The starting design is a 93-residue helical minibinder, modelled against a bacterial SPOR domain-containing protein. Its second, third and fifth helices and nearby loops form most of the interface.

Target: MNSSQISEKLTAEGCSPENFVVNGHGSDVYSLRESGGTWSVFYTERGVDEPPIFSSRSEEEACQFFYDFIMRMEHWHIVGFYKEKAAAEAMESRLASVGIKAIRNDIPAYHTRNDTRYRVFVVGKDIFKFKQAFGEPQVAYA

Starting binder: MLLDGKISYEEALERLKDLSDEELEEVRDIIIAFIPHANTFNDAKQVGIGIRVLQELRPSLAEEIKREVRRFLRENPDAEEQRQHFEYAGVLR

Below, binder residues are spelled out and target residues take three-letter names. Leucine 3, isoleucine 30 and phenylalanine 34 lie along the target from Ile107 to Thr112, while phenylalanine 41 and tyrosine 88 meet Tyr30 and Met73. All structures and binding effects here are computed estimates that await experimental testing.

## Trial 1

Methionine 1 rests on His111, and aspartate 4 hydrogen-bonds to Tyr110 and Tyr141. Would methionine 1 to glutamine and aspartate 4 to leucine make the binder better?

Prediction: Probably not; it looks worse. No reliable pose emerges to explain why.

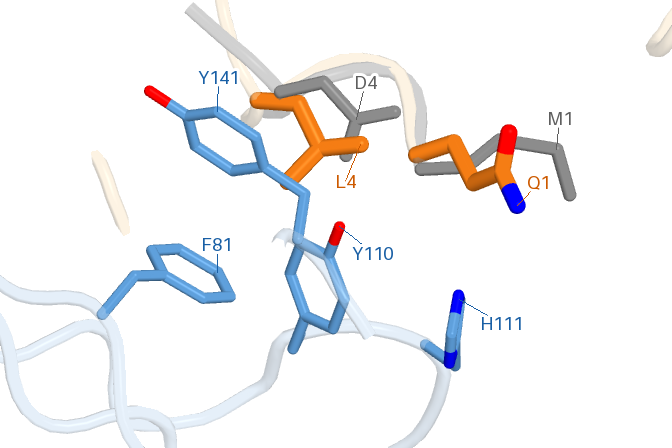
Methionine 1 to glutamine and aspartate 4 to leucine, with old side chains gray, new ones orange, and target residues including Tyr110 and His111 blue. These views use one predicted model apiece and draw its polar contacts as dashes; the text counts only contacts that most of the models share.

## Trial 2

Aspartate 4 bonds to Tyr110, glutamate 26 pairs with Arg113, and histidine 37 touches Asn105, Asp106 and Pro108. Are aspartate 4 to leucine, glutamate 26 to tyrosine and histidine 37 to asparagine an improvement or a regression?

Prediction: A regression. The pose is uncertain, though removing polar contacts may contribute.

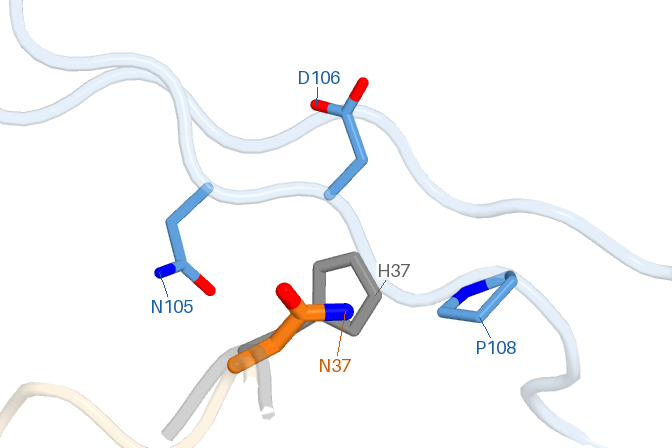
Histidine 37 to asparagine, beside Asn105, Asp106 and Pro108.

## Trial 3

Serine 8 grazes Ser27 and Asp28, arginine 52 forms salt bridges with Asp28 and Glu45, and glutamate 81 contacts Glu74. Should we expect serine 8 to aspartate, arginine 52 to phenylalanine and glutamate 81 to aspartate to change binding?

Prediction: Yes, for the worse. Placement is unclear, but losing a positive charge beside two acids is a plausible cost.

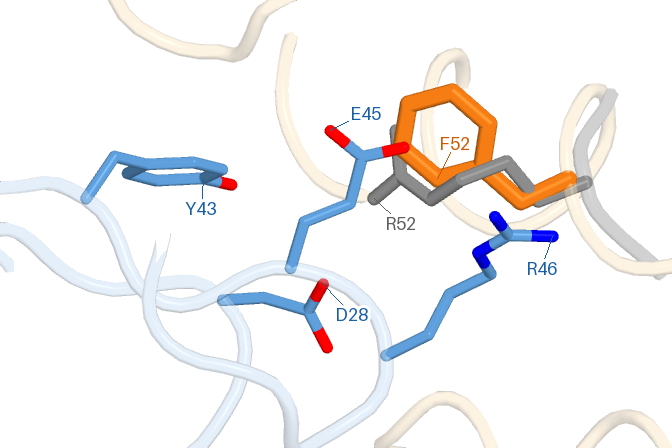
Arginine 52 to phenylalanine, near Asp28 and Glu45.

## Trial 4

Histidine 37 leans on Pro108; tyrosine 88 lies against Tyr30, Phe69 and Met73 and hydrogen-bonds to Arg72. What do histidine 37 to threonine and tyrosine 88 to arginine do to binding?

Prediction: They enhance it, and both enter the working design. Threonine keeps the hydrogen bonds to Asn105 and Asp106 and adds a backbone bond to Arg119. Arginine retains Tyr30 and Met73, perhaps through its long hydrocarbon stem, despite the like charge of Arg72. Neither edit can be credited alone.

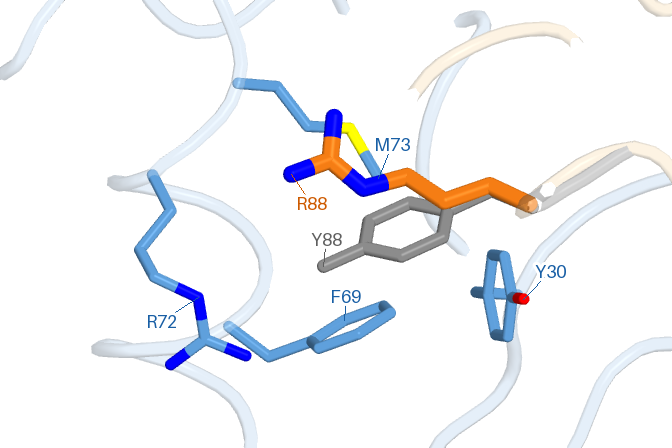
Tyrosine 88 to arginine, among Tyr30, Phe69, Arg72 and Met73.

## Trial 5

Glutamate 10 brushes Arg46, isoleucine 30 fits against Ala109, His111 and Thr112, and lysine 45 hydrogen-bonds to the Glu18 and Asp28 backbones. Would glutamate 10 to aspartate, isoleucine 30 to leucine and lysine 45 to alanine help?

Prediction: Probably not; binding looks far worse. There is no dependable pose, but alanine cannot replace lysine's bonds, which may matter.

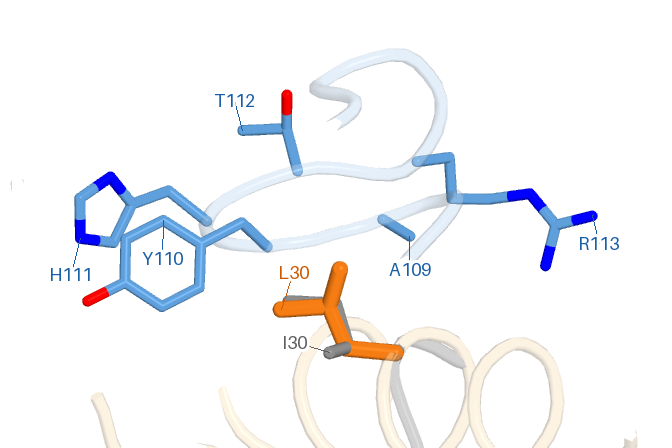
Isoleucine 30 to leucine, laid onto the earlier pose near Ala109 and Thr112.

## Trial 6

Aspartate 4 bonds to Tyr110, glycine 5 skims Tyr141, and arginine 52 pairs with Asp28 and Glu45. Are aspartate 4 to tryptophan, glycine 5 to alanine and arginine 52 to aspartate a step forward or back?

Prediction: A step back. Tryptophan reaches Phe81 and Tyr110, but leucine 3 leaves Ile107. Aspartate 52 pairs with Arg46 while facing negative Glu45, probably a poor exchange for the old salt bridges.

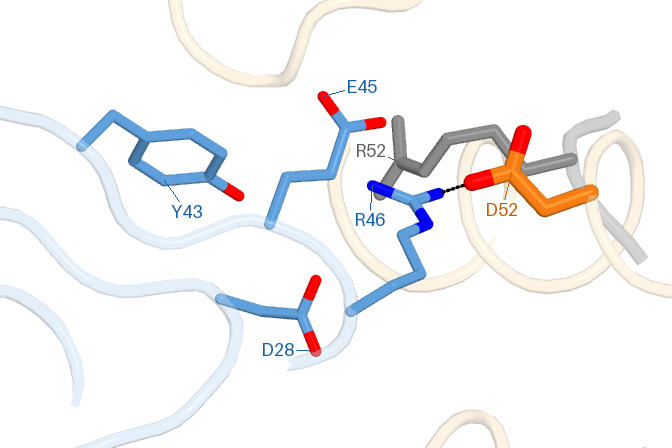
Arginine 52 to aspartate, with Asp28, Glu45 and Arg46.

## Trial 7

Leucine 3 covers Ile107 and Tyr110; isoleucine 30 meets Ala109, His111 and Thr112; phenylalanine 41 touches Asn19, Tyr30, Tyr43 and Met73. Do leucine 3 to phenylalanine, isoleucine 30 to leucine and phenylalanine 41 to methionine leave binding intact?

Prediction: No, they make it much worse. Leucine 30 keeps the same neighbours, but phenylalanine 3 loses Ile107 and methionine 41 hardly reaches the target. All three remain hydrophobic, suggesting that shape matters.

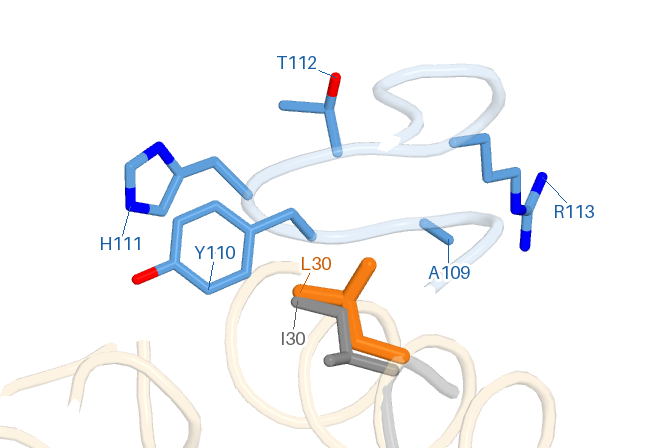
Isoleucine 30 to leucine, against Ala109, His111 and Thr112.

## Trial 8

Lysine 6 touches Glu18, aspartate 43 pairs with Arg119, and arginine 88 rests on Tyr30 and Met73. How do lysine 6 to tyrosine, aspartate 43 to glutamate and arginine 88 to phenylalanine affect binding?

Prediction: They impair it severely. Without a trustworthy pose, the cause stays open.

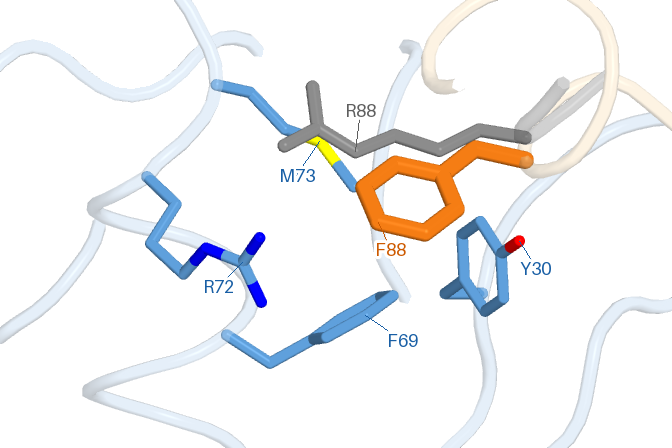
Arginine 88 to phenylalanine, near Tyr30 and Met73.

## Trial 9

Phenylalanine 34 sits on Ile107, and glutamate 81 bonds to the Glu74 backbone. Would phenylalanine 34 to arginine and glutamate 81 to lysine improve the binder?

Prediction: Probably not; it looks much worse. The binder cannot be placed reliably, but a charge beside nonpolar Ile107 could be costly.

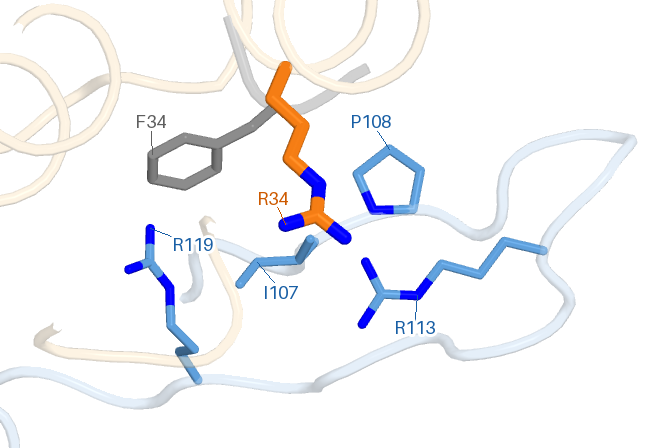
Phenylalanine 34 to arginine, with Ile107, Arg113 and Arg119.

## Trial 10

Threonine 37 bonds to Asn105, Asp106 and Arg119, asparagine 39 touches Trp76, and glycine 48 has no lasting partner. Are threonine 37 to histidine, asparagine 39 to lysine and glycine 48 to glutamine an improvement or a regression?

Prediction: An improvement, and all are kept. The restored histidine regains Pro108, lysine lies on Trp76, and glutamine hydrogen-bonds to Glu45. Reaching an acid that glycine could not may help, though that edit is not isolated.

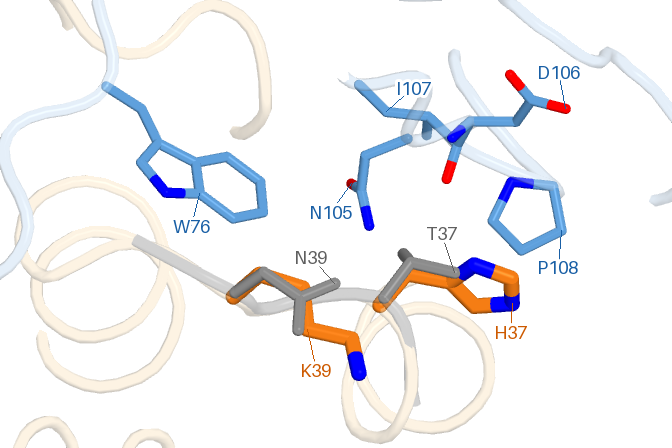
Threonine 37 to histidine and asparagine 39 to lysine, near Trp76 and Pro108.

## Trial 11

Leucine 3 contacts Ile107 and Tyr110, and arginine 88 contacts Tyr30 and Met73. Should we expect leucine 3 to phenylalanine and arginine 88 to asparagine to change binding?

Prediction: Yes, greatly for the worse. Phenylalanine again misses Ile107. Asparagine keeps the backbone bond to Tyr30 but lies against only Phe69, so thinner packing at both sites may be responsible.

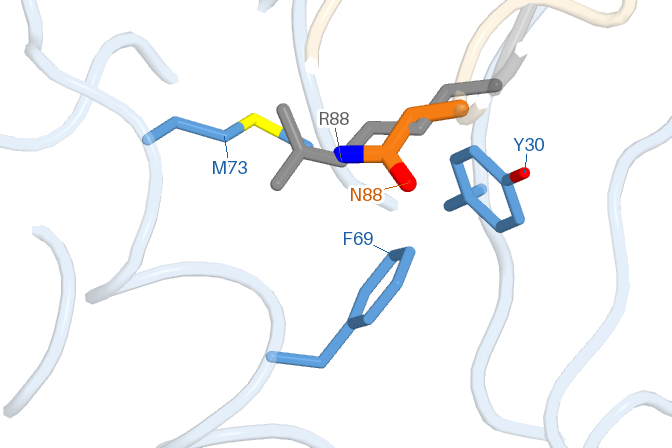
Arginine 88 to asparagine, beside Tyr30, Phe69 and Met73.

## Trial 12

Threonine 40 touches Trp76, while aspartate 21 and arginine 74 lack stable target contacts. What do aspartate 21 to proline, threonine 40 to serine and arginine 74 to glutamate do to binding?

Prediction: They enhance it and join the working design. Serine still touches Trp76 and the others gain no partner, so the contacts do not explain the gain.

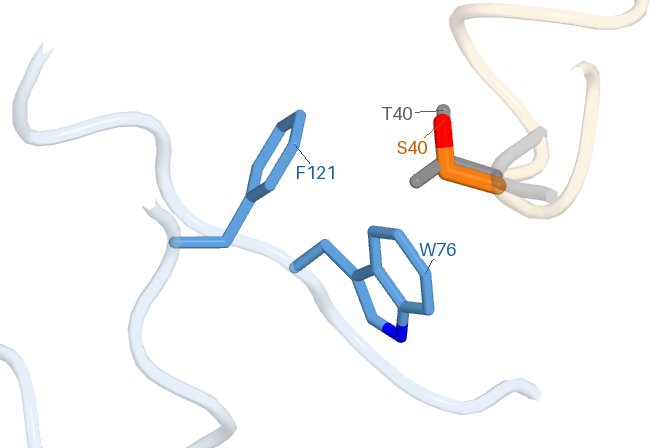
Threonine 40 to serine, with Trp76 and Phe121.

## Trial 13

Glycine 5 grazes Tyr141, asparagine 42 brushes Glu18, and glutamate 81 lies near Glu74. Would glycine 5 to glutamine, asparagine 42 to phenylalanine and glutamate 81 to serine make a better binder?

Prediction: Probably not; it looks far worse. The pose is unresolved, leaving crowding by the larger side chains only a guess.

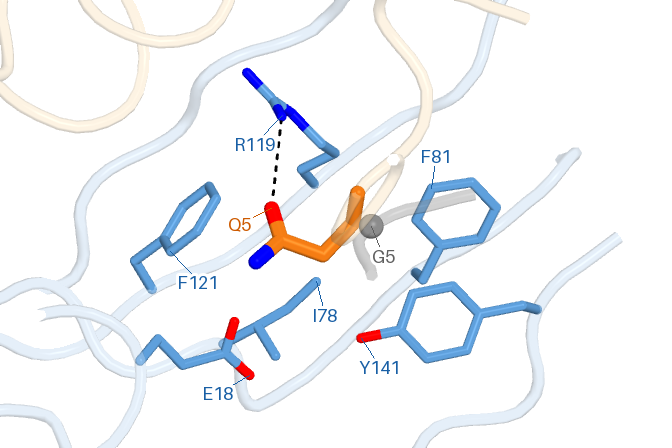
Glycine 5 to glutamine, near Phe81 and Tyr141.

## Trial 14

Isoleucine 30 nestles against Ala109 and Thr112, and asparagine 42 skims Glu18. Are isoleucine 30 to glutamine and asparagine 42 to alanine a gain or a loss?

Prediction: A large loss. Glutamine only grazes Tyr110, alanine has no firm contact, and methionine 1 and leucine 3 no longer rest on Tyr110. This target loop seems to prefer a nonpolar partner.

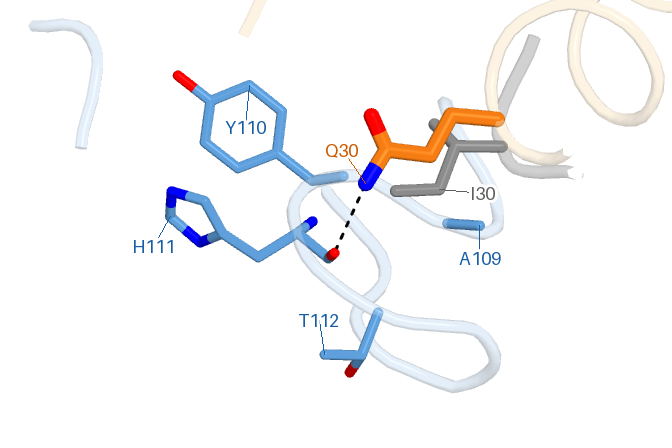
Isoleucine 30 to glutamine, beside Ala109, Tyr110 and Thr112.

## Trial 15

Aspartate 4 contacts Tyr110 and Tyr141, glycine 5 brushes Tyr141, and alanine 33 just reaches Pro108 and Ala109. Do aspartate 4 to valine, glycine 5 to valine and alanine 33 to methionine leave binding intact?

Prediction: No, they worsen it sharply. No convincing pose appears; adjacent branched valines might strain the binder's loop.

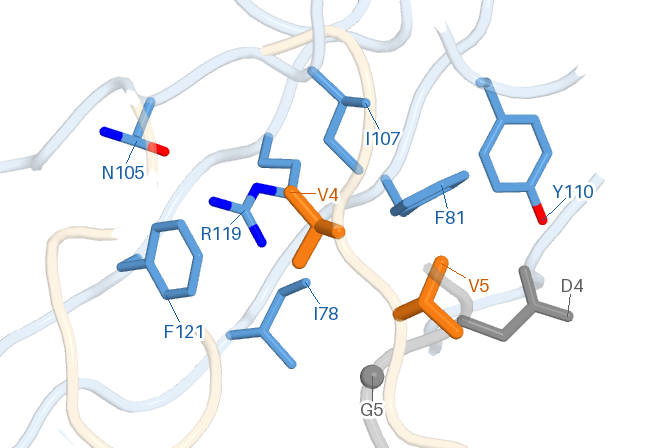
Aspartate 4 and glycine 5 to valine, laid onto the earlier pose near Ile107 and Tyr110.

## Trial 16

Aspartate 4 hydrogen-bonds to Tyr110, and alanine 89 lightly touches Tyr43. How do aspartate 4 to methionine and alanine 89 to isoleucine affect binding?

Prediction: They leave it about unchanged and are not kept. Isoleucine settles on Tyr43 and asparagine 42 bonds to Glu18, perhaps offsetting looser contacts along the binder's first loop.

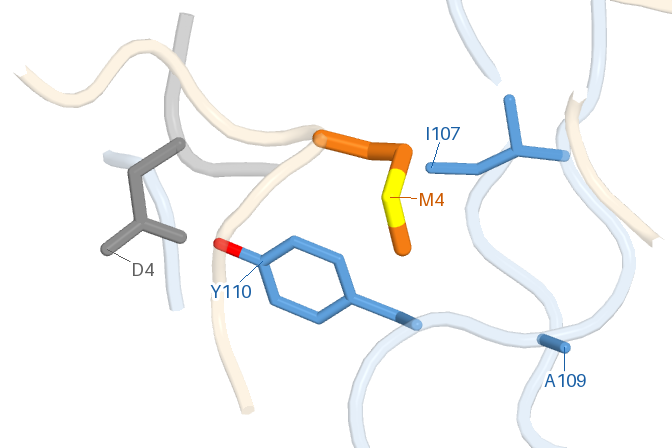
Aspartate 4 to methionine near Ile107 and Tyr110, with the old binder laid onto the new pose.

## Trial 17

Leucine 3 lies on Ile107 and Tyr110, and arginine 88 on Tyr30 and Met73. Would leucine 3 to lysine and arginine 88 to valine help?

Prediction: Probably not; binding looks much worse. The pose is doubtful, but lysine may suit Ile107 poorly, and valine may be too short.

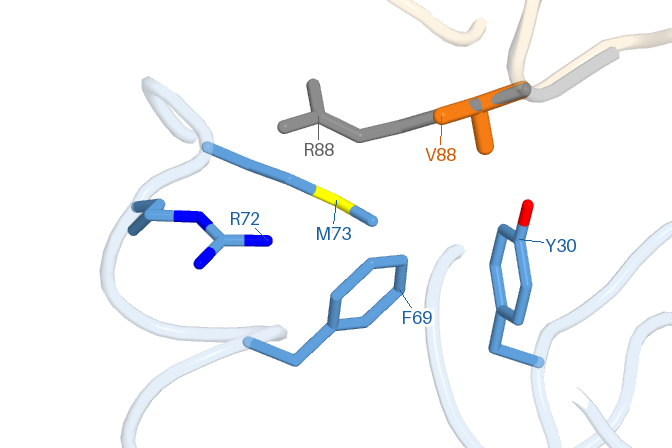
Arginine 88 to valine, laid onto the earlier pose near Tyr30 and Met73.

## Trial 18

Alanine 33 grazes Pro108 and Ala109; leucine 13 and histidine 85 have no consistent target partner. Are leucine 13 to lysine, alanine 33 to methionine and histidine 85 to asparagine an improvement or a regression?

Prediction: An improvement, and all are kept. Only methionine engages the target, spreading over Pro108, Ala109 and Arg113. That packing plausibly helps, and points to the valines as the likelier problem in trial 15.

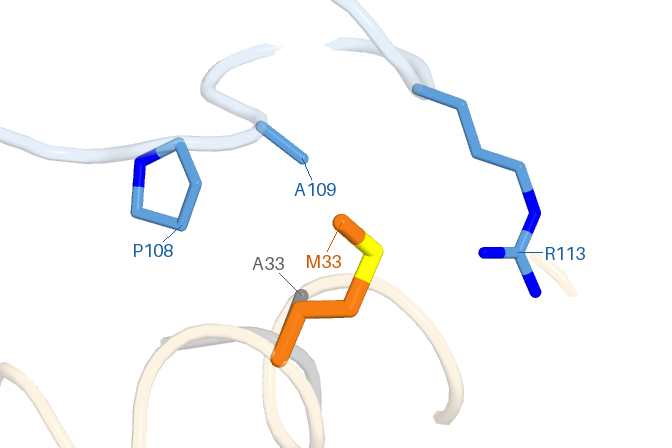
Alanine 33 to methionine, against Pro108, Ala109 and Arg113.

## What the target wants

The best design, from trial 18, is predicted to bind far better than the start: MLLDGKISYEEAKERLKDLSPEELEEVRDIIIMFIPHAKSFNDAKQVQIGIRVLQELRPSLAEEIKREVRRFLEENPDAEEQRQNFERAGVLR

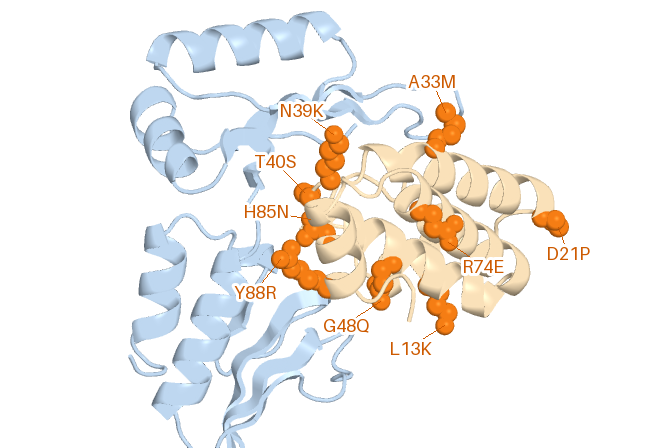
The final complex, with the target pale blue, the binder pale orange and changed side chains as orange spheres.

The predictions favor well-fitted nonpolar side chains along Ile107 to Arg113: leucine 3, isoleucine 30, methionine 33 and phenylalanine 34. At Tyr30 and Met73, they favor aromatic phenylalanine 41 and long arginine 88, while lysine 39 and serine 40 cover Trp76.

Polar partners complete the modelled interface. Histidine 37 bonds to Asn105 and Asp106, aspartate 43 pairs with Arg119, lysine 45 reaches the Glu18 and Asp28 backbones, and glutamine 48 and arginine 52 engage Glu45.

Because the edits come in groups, each preference is an inference. The predictions argue against charges beside Ile107, short side chains at binder position 88 and removing the positive charge at binder position 52. Even hydrophobic swaps at binder positions 3, 30 and 41 look risky.